Q: A tryptophan flanked by charged side chains sits in the binding site of this target, a DUF309 domain-containing protein from Chloroflexota.

The target's sequence is MDHYLEGIRLFNAGEYWHAHEEWEWCWRRSSEPEATFYKGIIQAAAALEKWKRGQPRGMRLNYAKSRPKLVAVSPSMRGLDVADLIAAMDRFVAMGGPPAPTPRIVLDPPTAAALEAHIQTLQADPHHG

The starting minibinder is GELEALAEAFREELEAVLYPAIVLDAIEDIKKKSPEEKEVLIEVAKEWIEKSGFSEEDKAEFLEALERVRKS

Computed backbone of the complex, before any changes:
């Protein structure tokens, strides 16, 4: 199981609670600067989870903590376009949700290919653990 | 005053927390505060942790992290 890529798949599917579980696994095994990166995307997922639960103040509070961590590892980390995530989150949080598009994680081409391959292994064996 | 406002802001931050990694991050941030601020925030965190719905294993981890902050 690639926990980093699985977290990305779940985040882009709107499954923010489950995304954080995968990334918490990554974070516990990381050192700086990756630890800051993982906390940043975990807190972005927390912000979006609070939004899903109808808790806009929780969204703002979590993103306020997420954003400086993401800035610190901008413009990119582990193939994730961090600058783009910041821009998407800024728009979404400022508008309090729709009509701003739900943020999606954008990856560089090698990492996007790795995500696609990861997704294909799950479809071939959805009970793979 | 300023300490009471800081304590209130920290309580609001903790109320928004969903995940163990974020609790530990908030605890780590206490290290950046002055000794007087640290003392206040450590007590706020301890009270919140004890009343939280996290598992006893998670709470023990949070309290251990908080003790390391107190000693730093």
């Amino acid at each position: 199981m690639d926990h980093y890529l699985e977290g990305i798949r779940l985040f882009n599917a709107g499954e923010y609670w489950h995304a954080h579980e995968e990334w918490e696994w990554c974070w516990r095994r990381s050192s700086e600067p990756e630890a800051t990166f993982y906390k940043g995307i975990i807190q972005a997922a927390a912000a979006l989870e609070k939004w899903k639960r109808g808790q806009p103040r929780g969204m703002r509070l979590n993103y306020a903590k997420s954003r400086p961590k993401l800035v610190a590892v901008s413009p990119s980390m582990r193939g994730l376009d961090v600058a783009d995530l910041i821009a998407a989150m800024d728009r979404f949080v400022a508008m309090g949700g729709p009509p701003a598009p739900t943020p999606r994680i954008v990856l560089d081409p090698p990492t996007a290919a790795a995500l696609e391959a990861h997704i294909q292994t799950l479809q071939a064996d959805p009970h793979h653990g | 005053g300023e300490l009471e406002a800081l304590a209130e802001a920290f309580r609001e931050e903790l109320e928004a927390v969903l995940y163990p990694a974020i609790v530990l991050d908030a605890i780590e941030d206490i290290k950046k505060k002055s000794p007087e601020e640290k003392e206040v925030l450590i007590e706020v965190a301890k009270e919140w942790i004890e009343k939280s719905g996290f598992s006893e294993e998670d709470k023990a981890e949070f309290l251990e992290a908080l003790e390391r902050v107190r000693k730093s």

How do they meet?

A: That tryptophan, Trp27, lies against the binder's second helix. The preceding binder loop covers target Trp17 and Ala46, while acidic binder residues pair with target lysines and arginines. All structures and binding outcomes here are computer predictions, not measurements.

Q: Does D25L weaken binding?

A: Yes, the prediction is far weaker binding. In the second helix, binder Asp25 forms salt bridges with target Lys39 and Lys69. Leucine cannot, which probably explains the loss, though this variant has no reliably modelled position on the target.

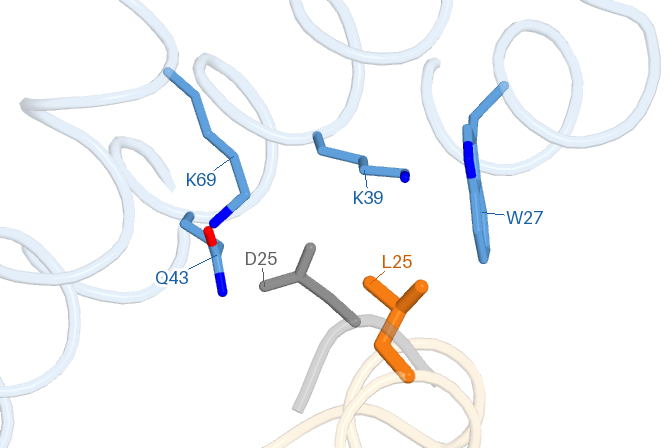
D25L is shown with the old side chain gray, the new one orange, and target Lys39 and Lys69 blue. Throughout, dashed lines are the polar contacts of just the one model drawn; the text counts only contacts that most of the models share.

Q: Does L24W give stronger binding than the parent sequence?

A: No, predicted binding weakens sharply. Binder Leu24 rests against target Trp27. A second tryptophan may be too bulky there, but the modelled complex is too uncertain to show it.

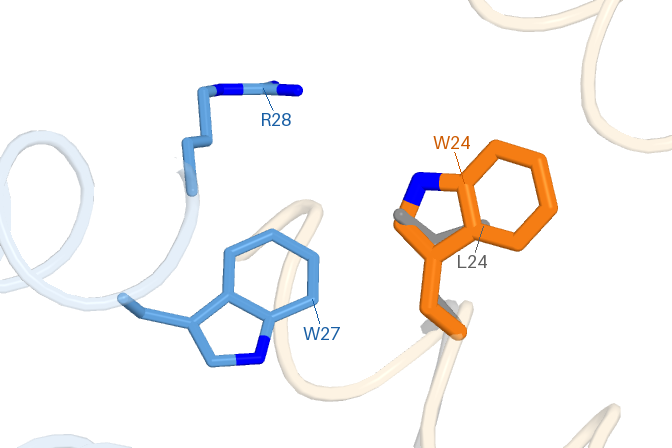
L24W appears beside target Trp27 and Arg28.

Q: Does the binder attach better after L24K?

A: No, it is predicted to attach less well. Lysine still touches Trp27, but binder Leu18 and Ala21 lose their packing against target Ala46 and Glu24, respectively. Compact, nonpolar leucine seems the better partner for the ring.

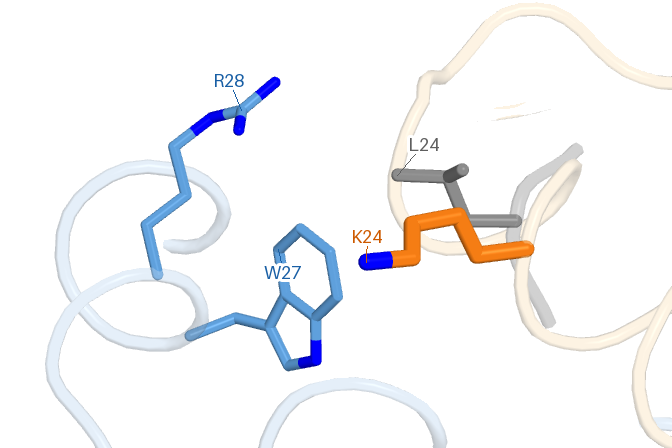
L24K is drawn with target Trp27 and Arg28.

Q: Is I22L likely to hurt the interaction?

A: No, it is expected to help, and this variant becomes the parent sequence. Both side chains reach from the second helix to target Ile42 and Gln43, and binder Asp25 gains a salt bridge with target Lys65. Moving the side chain's branch point may let the helix settle better.

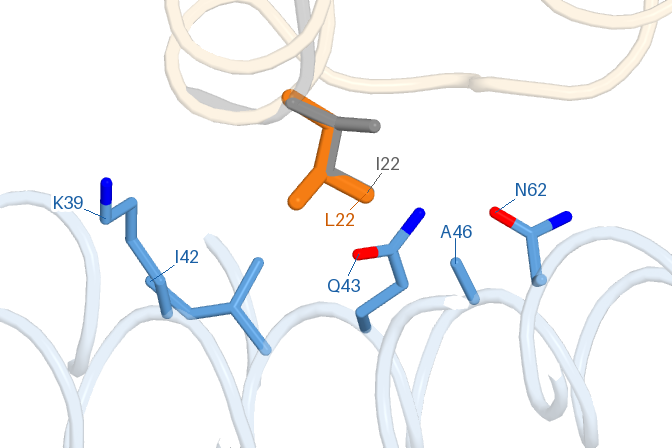
I22L is shown near target Ile42 and Gln43.

Q: Do V17S and Y19G together weaken binding?

A: No, they strengthen predicted binding, and both are carried forward. In the binder's loop, Val17 only grazes the target and serine makes no lasting contact. Binder Tyr19 lies against target Trp17, His20, Ile42 and Ala46, whereas glycine just brushes His20 and Glu24. Binder Leu18 also loses contact with target Lys50, so contacts do not explain the gain. The loop may bend more easily, but neither mutation can be credited alone.

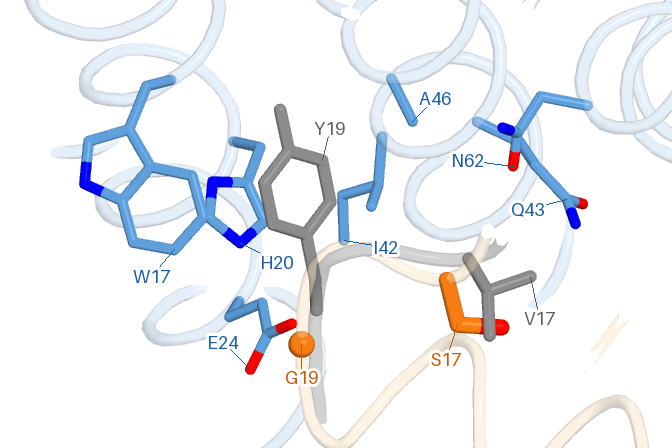
V17S and Y19G appear with target Trp17, His20, Ile42 and Ala46.

Q: Does L22R bring stronger binding than this parent sequence?

A: No, computed binding is much weaker. Arginine keeps leucine's contact with Gln43 but trades Ile42 for target Lys65, which loses its salt bridge to binder Asp25. Despite a new backbone hydrogen bond between binder Glu15 and target Lys50, positive charge seems disruptive here.

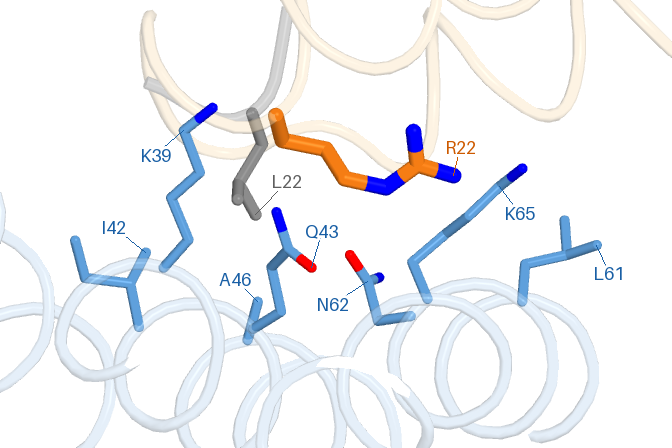
L22R is drawn among target Ile42, Gln43 and Lys65.

Q: With E13P and A26I, does the binder attach better?

A: No, modelled attachment is far poorer. Binder Ile26 makes fuller contact with target Lys65 than alanine does, but binder Glu13's salt bridge to that lysine disappears, and proline hardly reaches target Leu61. Proline may also distort the first helix, although the mutations' effects cannot be separated.

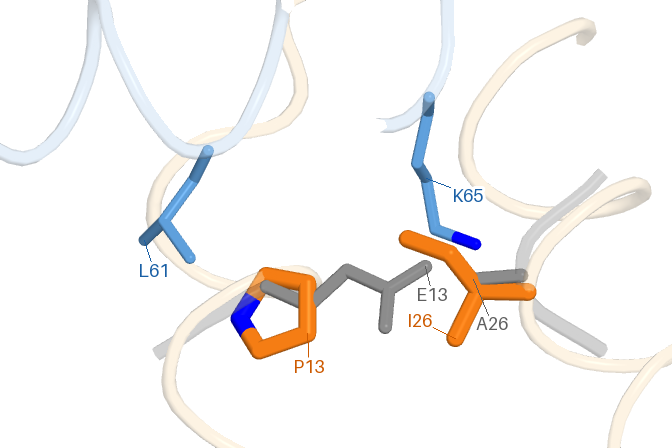
E13P and A26I appear near target Leu61 and Lys65.

Q: Are E13K and E61H likely to hurt the interaction?

A: Yes, the expected harm is large. Binder Lys13 puts a positive charge beside target Lys65, and His61, in the binder's fourth helix, loses glutamate's salt bridge with target Arg28. Either or both could be responsible.

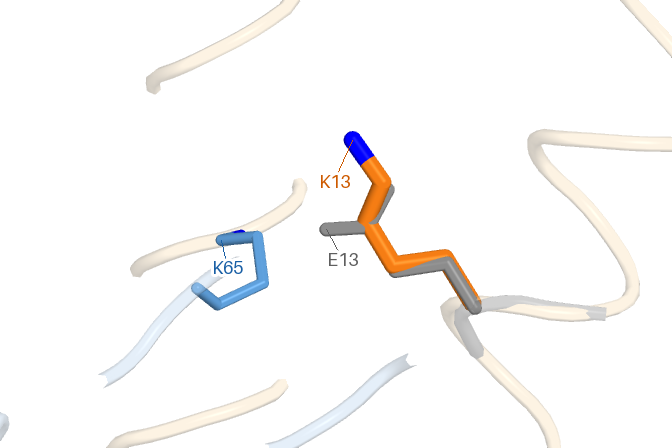
E13K is shown beside target Lys65.

Q: Does G19H weaken binding?

A: Yes, greatly, according to the prediction. Where glycine makes little contact, histidine lies against target Trp17 and His20 and hydrogen-bonds to the latter. These added contacts do not explain the loss; the loop may need glycine's backbone freedom.

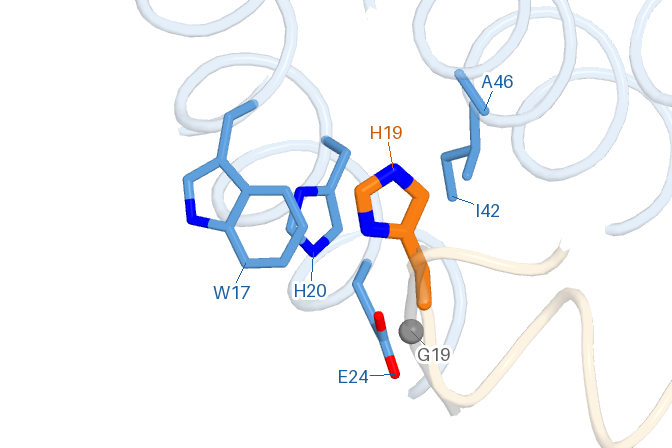
G19H is drawn with target Trp17 and His20.

Q: Does L22A produce stronger binding than the parent sequence?

A: Yes, stronger binding is predicted, and the mutation is kept. Alanine gives up leucine's packing against Ile42 and Gln43, only skimming target Glu24 and Gln43, while binder Asp25 gains a hydrogen bond to Gln43. A small, helix-favoring residue may let its neighbors fit better.

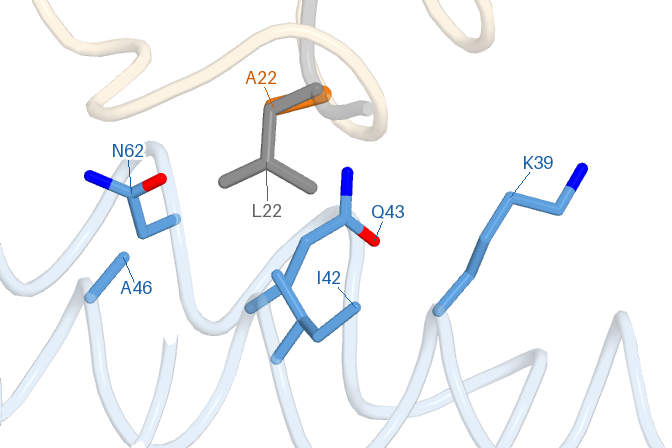
L22A appears near target Ile42 and Gln43.

Q: Does the binder attach better after E12D and A16R?

A: No, it is predicted to attach much less well. In the first helix, shortening binder Glu12 removes its salt bridge with target Arg57. Binder Arg16 keeps alanine's backbone hydrogen bond to target Asn62 but rests on Gly58 instead of Leu61. Lost reach, added bulk or positive charge could each contribute.

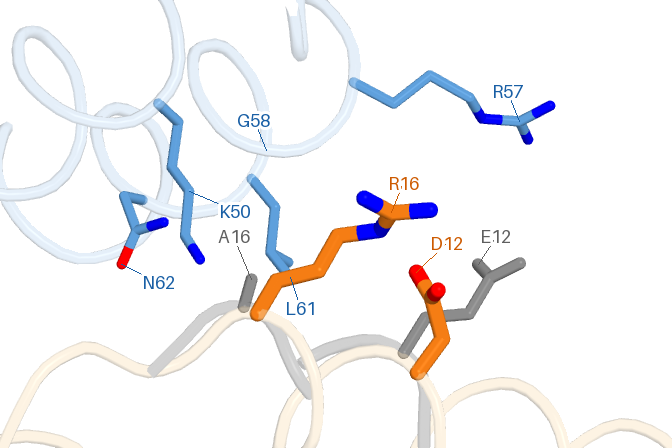
E12D and A16R are shown with target Arg57, Gly58, Leu61 and Asn62.

Q: Is E13D likely to hurt the interaction?

A: Yes, it is expected to. Aspartate keeps the salt bridge with target Lys65 but loses glutamate's packing against it, suggesting that length matters as well as charge.

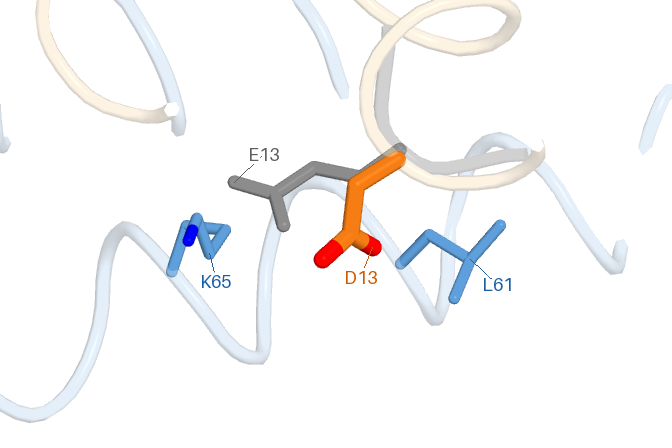
E13D is drawn near target Leu61 and Lys65.

Q: Does A21S weaken binding?

A: No, predicted binding looks about the same, and the parent sequence stays. Both residues make a backbone hydrogen bond to target Glu24 and touch Trp27. Serine adds another hydrogen bond to Glu24 but loses contact with Ile42, perhaps an even trade.

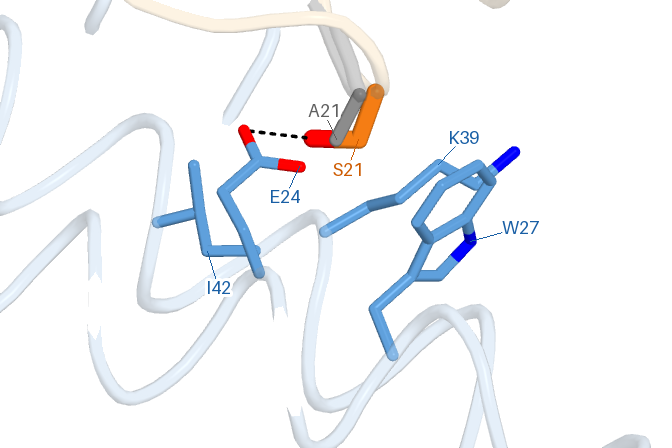
A21S appears among target Glu24, Trp27 and Ile42.

Q: Does A21Y bring stronger binding than the parent sequence?

A: No, computed binding falls steeply. Tyrosine reaches further, to target Lys39 and Gln43, but binder Leu24 loses contact with Trp27. Salt bridges from binder Asp25 to Lys39 and binder Asp58 to target Arg28 also break. The ring probably crowds out these pairings.

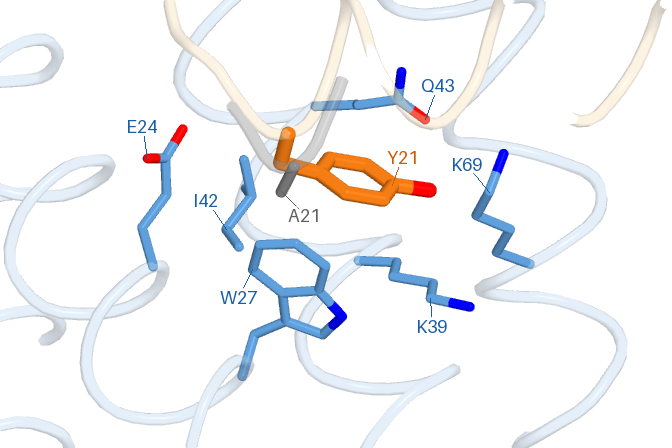
A21Y is shown with target Trp27, Lys39 and Gln43.

Q: With Ala22 now in the binder, does G19H make it attach better?

A: No, predicted attachment is again far poorer. Histidine meets target His20 and Ile42, but binder Leu18 loses contact with target Trp17, and binder Asp25 its hydrogen bond to Gln43. Glycine appears to suit the loop in both backgrounds.

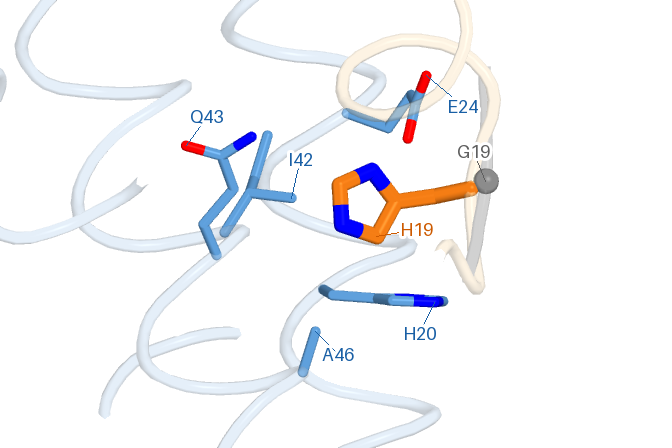
G19H is drawn beside target His20, Ile42 and Gln43.

Q: Are A21Y and E61Q together likely to hurt the interaction?

A: Yes, severe harm is predicted. Tyrosine again spreads across the site, now without the backbone hydrogen bond to target Glu24, and neutral glutamine gives up the salt bridge with target Arg28. Binder Asp25 and Asp58 lose the same bridges as with A21Y alone. Since that mutation already fares badly, E61Q's share is unclear.

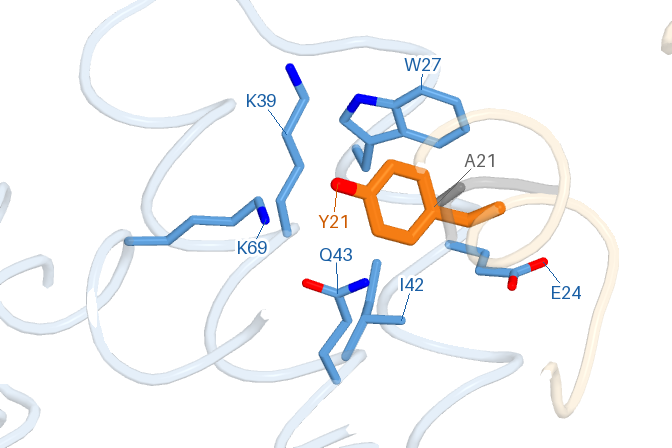
A21Y appears with target Glu24, Trp27 and Lys39.

Q: Which design comes out best overall?

A: The variant carrying V17S, Y19G and I22A relative to the start. It is predicted to bind far better, with a confidently modelled interface.

Its sequence is GELEALAEAFREELEASLGPAAVLDAIEDIKKKSPEEKEVLIEVAKEWIEKSGFSEEDKAEFLEALERVRKS

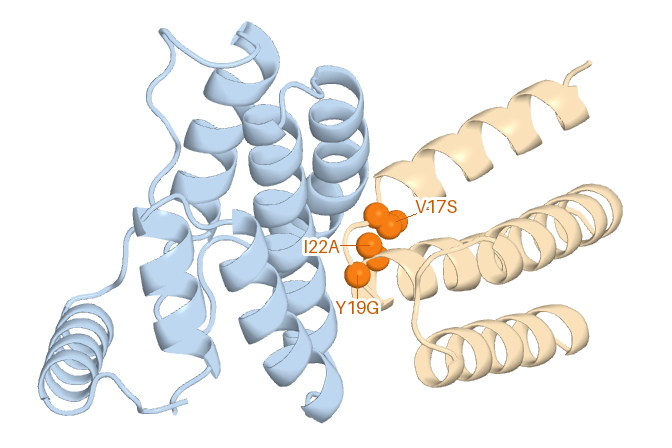
The final complex shows the target in pale blue and the binder in pale orange, with changed side chains as orange spheres.

Q: What does this target want from a binder?

A: The predictions favor acidic residues facing its positive charges: binder Asp25 among target Lys39, Lys65 and Lys69, and the longer Glu13 against Lys65. Binder Glu12 also pairs with target Arg57, Asp29 with Lys65, and Asp58 and Glu61 with Arg28, though no variant isolates their contributions.

Nonpolar contact comes from binder Ala16 on target Leu61, Leu18 around Trp17, and Ala21 and Leu24 on Trp27. Small binder residues are favored between these leucines: glycine at 19, alongside Ser17, alanine or serine at 21, and alanine at 22. The predictions disfavor removing Asp25's charge, adding positive charge at 22 or 24, and placing bulky rings at 19, 21 or 24, even where a ring touches more of the target.